# Fitting a minibinder to an RNA 2',3'-cyclic phosphodiesterase

The surface this binder covers is made of strands and loops, where aromatic side chains lie among arginines, lysines and histidines. It belongs to an RNA 2',3'-cyclic phosphodiesterase from an Ignavibacteriota bacterium, and the binder is a helical protein of 72 residues.

Target sequence: MTNRLFIGLDLPESTIEYITNLRNEIYGSSNNIKWEGEDKLHITIKFLGDVGENLLELIKDRLENIELFQIEAELNGFNFFVKNNNPNILYIGLKENSDIKKLHSEIEDECELLGFTKEKRKFKPHLTLLRIRGKEDLNQLNKFNNLKIEHNFKISSFSLIKSELKPTGSEYTIIKSFKLI

Starting binder: LEELLKLSAEELAAELRSMDSGIVYDAFDELAKRGQPDKVEAAHDYLVENAPGAYLDMYFEVYQEVMEKAAQ

The two are predicted to dock like this:
Amino acid sequence: MTNRLFIGLDLPESTIEYITNLRNEIYGSSNNIKWEGEDKLHITIKFLGDVGENLLELIKDRLENIELFQIEAELNGFNFFVKNNNPNILYIGLKENSDIKKLHSEIEDECELLGFTKEKRKFKPHLTLLRIRGKEDLNQLNKFNNLKIEHNFKISSFSLIKSELKPTGSEYTIIKSFKLI
Amino acid sequence: LEELLKLSAEELAAELRSMDSGIVYDAFDELAKRGQPDKVEAAHDYLVENAPGAYLDMYFEVYQEVMEKAAQ
Repeated sequence: MTNRLFIGLDLPESTIEYITNLRNEIYGSSNNIKWEGEDKLHITIKFLGDVGENLLELIKDRLENIELFQIEAELNGFNFFVKNNNPNILYIGLKENSDIKKLHSEIEDECELLGFTKEKRKFKPHLTLLRIRGKEDLNQLNKFNNLKIEHNFKISSFSLIKSELKPTGSEYTIIKSFKLI
Repeated sequence: LEELLKLSAEELAAELRSMDSGIVYDAFDELAKRGQPDKVEAAHDYLVENAPGAYLDMYFEVYQEVMEKAAQ
């Protein structure tokens, strides 16, 4: 039996509430928009893919070795990923942070010891808010551009998460959380 | 990395379907460099249909970077 796994940064509930309240305020009265559910809001550090039970236990053991302090982080702002020059994903990012980079690097190193290929691209932590389907109001989406956001928060843990793809979308289950000091 | 360069276009497409985040950029970039648009689109369609949201978020960033680079 295999589990589809990823490692995510844990955000405080207050920050999730801040983000969801702000996005609703910016977009306005919601009709014809399907936001990512609050239970699906996450920042992916590394997607591990399909993992057998034995390797799952080794991953837990490797991740326990990470001993880093809690991270003081800041939201950066909203942005879009594009496909063929059209907005595809609305997301919110984090300001550049050397402690987040160090955590990402240590996670990549620990996973590499177990045979997972190390990511070479610069880590760009982001939280997906909307998968754009073409029915959205473009004038309302444009309101997300160039907004100044000031929100500081603490990252106190990261988690190993199981992903299951259902007809209704992805469902996530926390396998284990790893506290920062 | 250098091991990906040894793979056929079909093997590269299979690597994309494995959803290994550590190789997805290099494998996708190599397919694009080889001028394999049918395999690129087929792999894209497979991932959009079959990948979990956590993977797709990273995948769309990769797709954007590779396709912008290829269009240079």

All structures and outcomes here are computed, not measured, with each predicted complex judged at its interface. Every design makes one mutation in the working design, the best so far, and is compared with it.

## S8D

The binder's Ser8 sits in a loop and has no steady contact with the target. Can an aspartate there matter?

Predicted affinity rises sharply, and S8D enters the working design. Asp8 makes no steady contact either, but the backbones of binder Arg17 and Ser18 gain hydrogen bonds to target Arg4 and Asp50, while some contacts with target Phe47 and Lys124 go. The effect seems indirect, perhaps a change in how the binder sits.

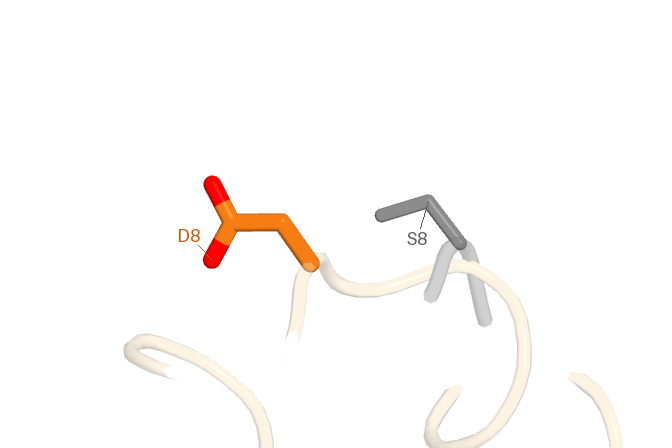
S8D, with the old binder laid onto the new pose, the old side chain gray and the new one orange; target residues, blue in these close-ups, are too distant to be drawn. Each close-up shows one of several predicted models, with close polar atoms joined by dashes; some don't hold up in repeat predictions, and the text doesn't count them.

## D45E

Asp45, in the binder's fourth helix, forms a salt bridge with target Lys83. What does a longer acid do?

Predicted affinity is essentially unchanged, so Asp45 stays. Glu45 keeps the bridge, although binder His44 loses its hydrogen bond to the same lysine. The flexible lysine can probably meet either acid.

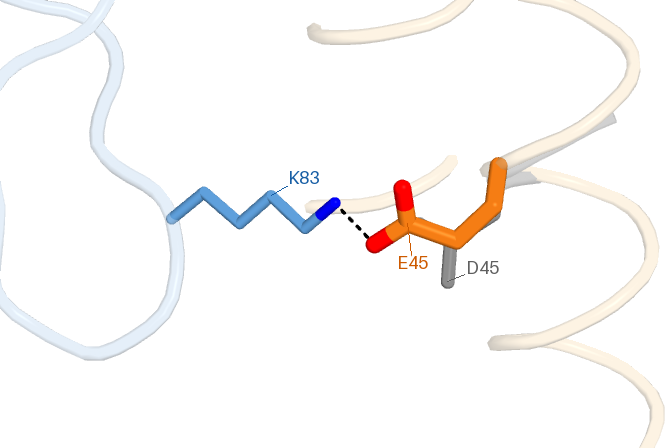
D45E beside target Lys83.

## D26Y

In the binder's third helix, Asp26 pairs with target Lys120. How does tyrosine fare in its place?

This design scores far below the working design, and its pose is too uncertain to read contacts from. Losing the lysine's charged partner is a plausible cause.

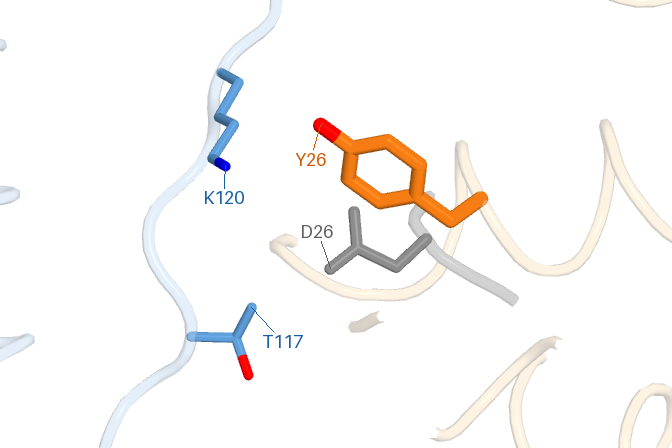
D26Y with target Thr117 and Lys120.

## D57M

Asp57, in the binder's fifth helix, hydrogen-bonds to target Thr128 and forms a salt bridge with Arg131. What happens with a nonpolar methionine?

The mutation is predicted to weaken binding. Met57 lies against target Phe81, Tyr91 and His126 instead, and binder Gly53 loses its backbone bond to target Ser170. The new packing apparently does not repay the lost polar bonds.

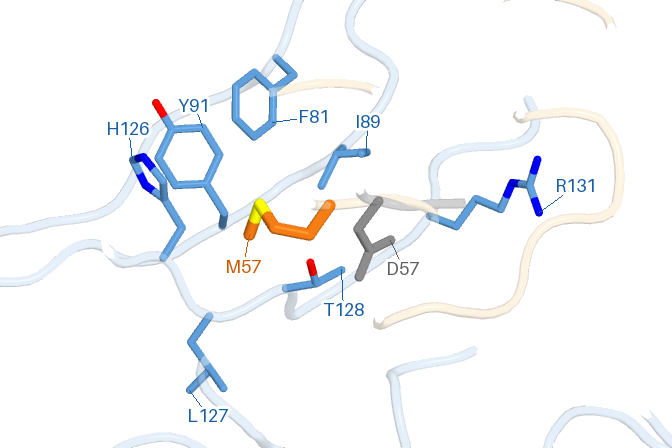
D57M among target residues including Phe81, Tyr91, His126, Thr128 and Arg131.

## G53D

The backbone of Gly53, in a binder loop, hydrogen-bonds to target Arg131 and Ser170. How does an aspartate do so near that arginine?

Predicted affinity falls steeply, and no reliable pose emerges. The loop may need glycine's small size or backbone freedom to approach so closely.

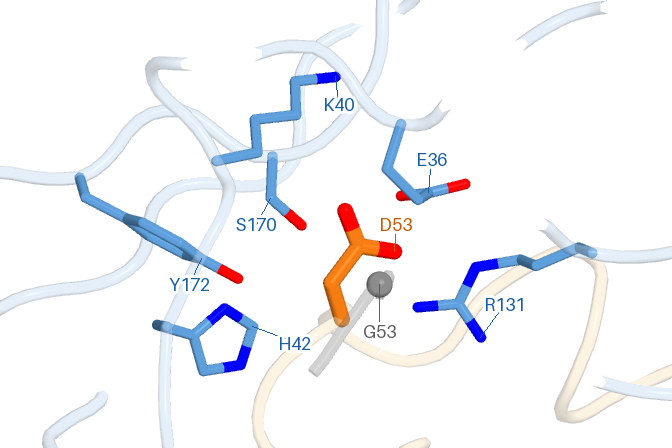
G53D with nearby target residues, including His42, Arg131, Ser170 and Tyr172.

## E61F

Glu61, in the binder's fifth helix, rests against target Phe81 and forms a salt bridge with Arg121. What if it becomes phenylalanine?

Predicted affinity is much lower. Phe61 touches target Tyr91, Lys124 and His126, but the bridge is gone, as are some contacts elsewhere. This basic neighborhood likely suits an acid better than a ring.

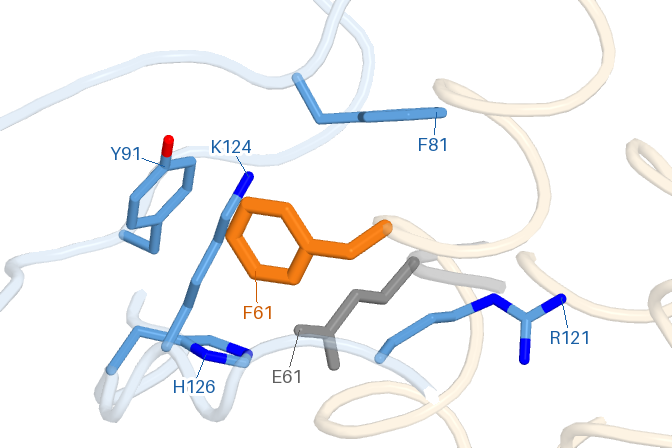
E61F with target Phe81, Tyr91, Arg121, Lys124 and His126.

## E41Y

The binder's Glu41, in the fourth helix, leans against target Lys83. What would tyrosine do here?

The change is predicted to destabilize the complex greatly, though the pose is doubtful. Removing negative charge near the lysine may be responsible, as may the added bulk.

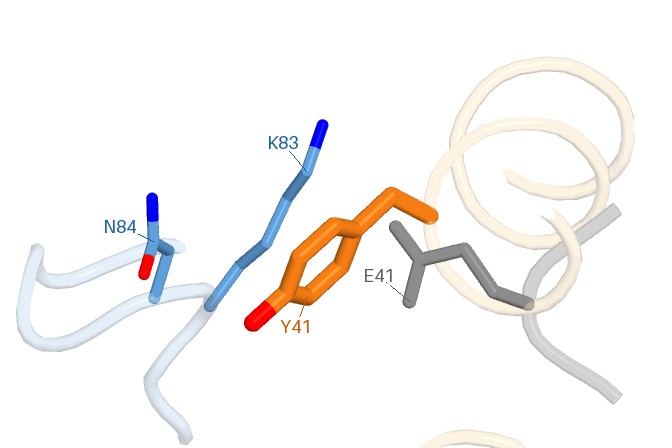
E41Y beside target Lys83 and Asn84.

## D20Y

Asp20, in a binder loop, touches target Leu48, Phe116 and Thr117 and hydrogen-bonds to the Thr117 backbone. Does tyrosine suit these partly nonpolar neighbors?

Predicted affinity falls a long way. Yet Tyr20 keeps all those contacts and adds another hydrogen bond to Thr117, so the contacts do not explain the loss.

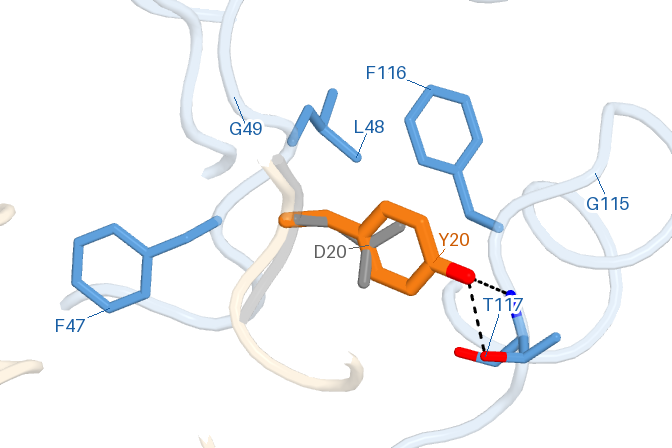
D20Y with target residues including Leu48, Phe116 and Thr117.

## P52D

Pro52, in a binder loop, lies against target Arg4. What comes of placing an acid there?

The design scores below the working design. Asp52 does form a salt bridge with Arg4 and a hydrogen bond to target Ser163, but binder Tyr55 loses its contact with Arg4, and binder Ser21 and Tyr25 lose packing too. The new side chain may gain its bonds at the expense of the surrounding fit.

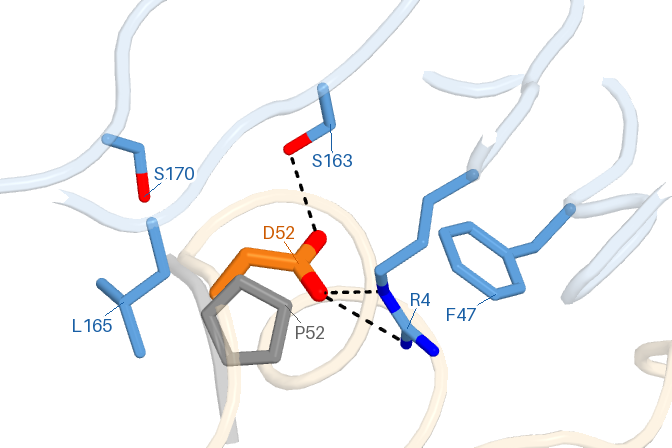
P52D with target Arg4, Phe47, Ser163, Leu165 and Ser170.

## D45N

Return to the binder's Asp45 and its salt bridge with target Lys83. What does asparagine, similar in shape but neutral, do?

It is predicted to weaken binding severely. Asn45 has no steady contact, and binder Arg17 and Ser18 lose their backbone bonds to the target. Since glutamate is tolerated, charge seems to matter more than length here.

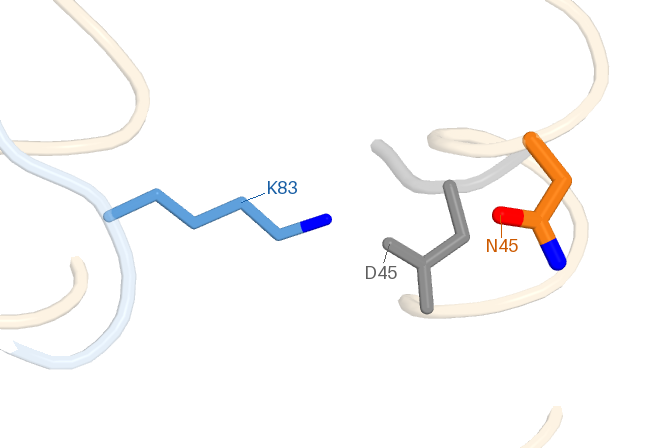
D45N beside target Lys83.

## S21V

Ser21, in the binder's third helix, sits against target Phe47, shares a backbone hydrogen bond with it and also bonds to Glu119. How does valine compare?

Predicted affinity is far lower. Val21 only grazes target Glu119 and Arg121, and the backbone bonds of binder Arg17 and Ser18 disappear. A branched side chain without a hydroxyl probably keeps this stretch from settling against the target.

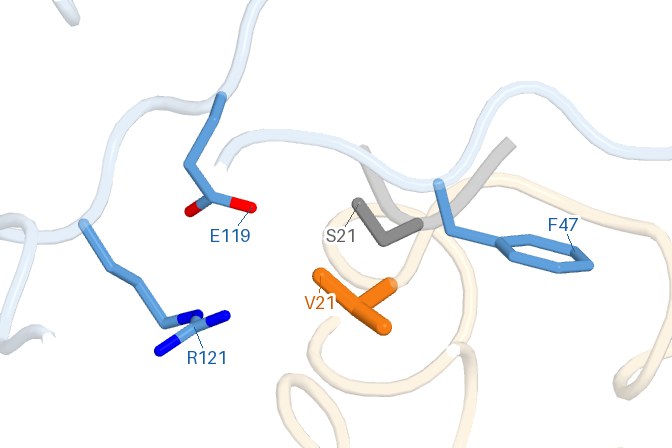
S21V with target Phe47, Glu119 and Arg121.

## S18Y

Ser18, in the binder's second helix, touches target Asp50, and their backbones share a hydrogen bond. What does a tyrosine change?

Predicted affinity falls. Tyr18 keeps the same contacts and its ring finds no new partner, which leaves the decline unexplained.

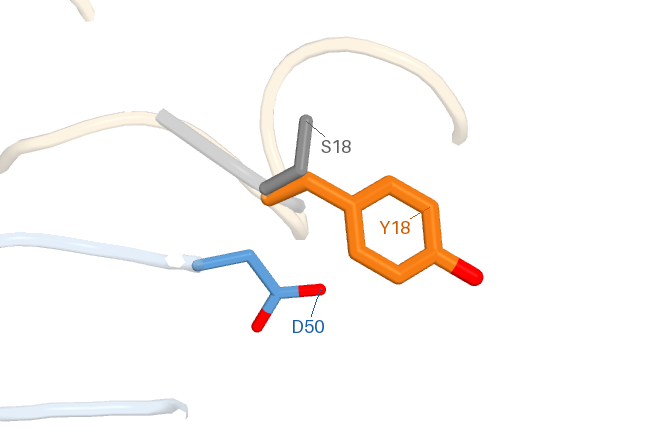
S18Y beside target Asp50.

## I23M

Ile23, in the binder's third helix, rests on target Thr117. What follows from an unbranched methionine?

The mutation is predicted to stabilize the complex and is carried forward. Met23 hardly reaches Thr117, so added contact is not the explanation. Methionine may simply suit the helix better.

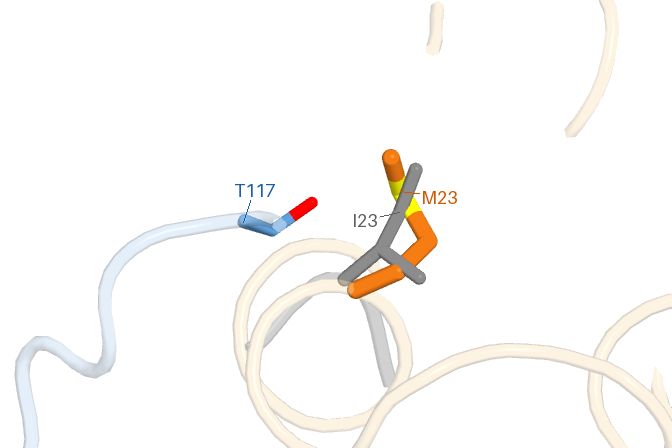
I23M beside target Thr117.

## P52G

In the present working design, the binder's Pro52 touches target Leu165. What if glycine removes the side chain altogether?

Predicted affinity is higher, and P52G joins the working design. Gly52 only brushes target Leu165 and Ser170. Binder Tyr55 gains contact with target Ser163 and binder Glu61 bonds to target His126, while binder Glu41 and His44 lose contacts around target Lys83 and Asn84. Given the aspartate result, this loop may prefer room and flexibility to side-chain bonds.

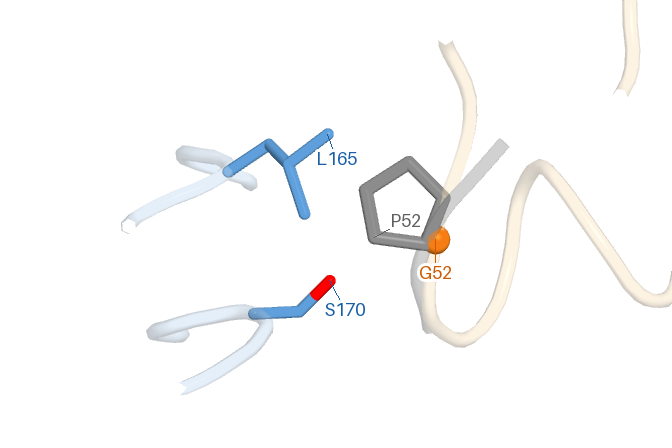
P52G with target Leu165 and Ser170.

## F60W

Phe60, in the binder's fifth helix, lies against target Lys83 and Asn88. Does a larger ring make a difference?

The design scores about level with the working design, so Phe60 stays. Trp60 keeps only the Lys83 contact, and binder Glu61 regains its salt bridge with target Arg121. These changes may offset each other.

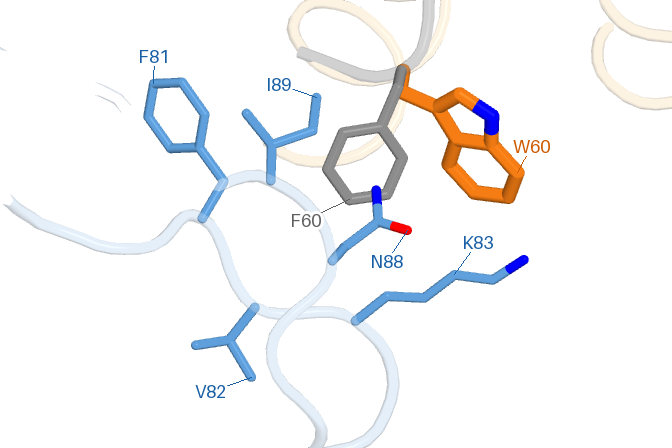
F60W with target Phe81, Val82, Lys83, Asn88 and Ile89.

## What this target wants

The best design combines S8D, I23M and P52G. Its predicted affinity is far higher than the starting binder's, and its interface is modelled with confidence.

Final binder: LEELLKLDAEELAAELRSMDSGMVYDAFDELAKRGQPDKVEAAHDYLVENAGGAYLDMYFEVYQEVMEKAAQ

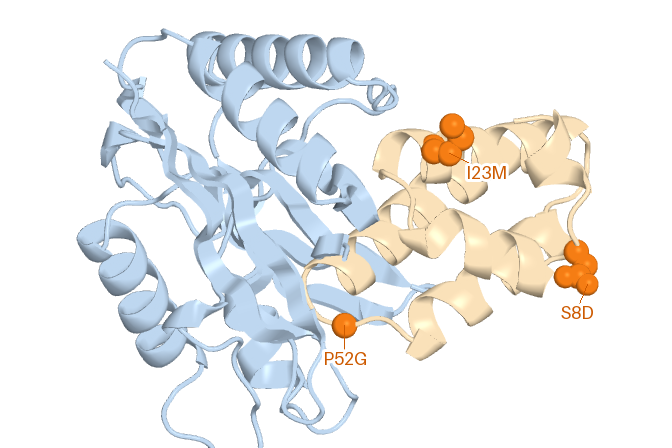
The final complex, with the target pale blue, the binder pale orange and side chains that differ from the start as orange spheres.

In the model, binder Ala54, Tyr55 and Met58 gather around target Phe47, though no mutation tests them. Backbone hydrogen bonds from binder Arg17, Ser18, Ser21 and Gly53 also carry the interface. The predictions favor keeping small residues along these close approaches: serine at 18 and 21, aspartate at 20, and glycine at 52 and 53.

They also favor acids facing the target's basic patches: binder Asp26 by Lys120, Asp57 by Arg131, Glu61 near Arg121 and His126, and Glu41 and either acid at 45 near Lys83. Binder position 60 accepts phenylalanine or tryptophan, while Asp8 and Met23 appear to help with little or no direct contact.

The predictions argue against trading those acids for neutral side chains or adding bulk where the backbones meet. A new salt bridge or hydrogen bond does not by itself raise predicted affinity, so judge each mutation by the whole interface.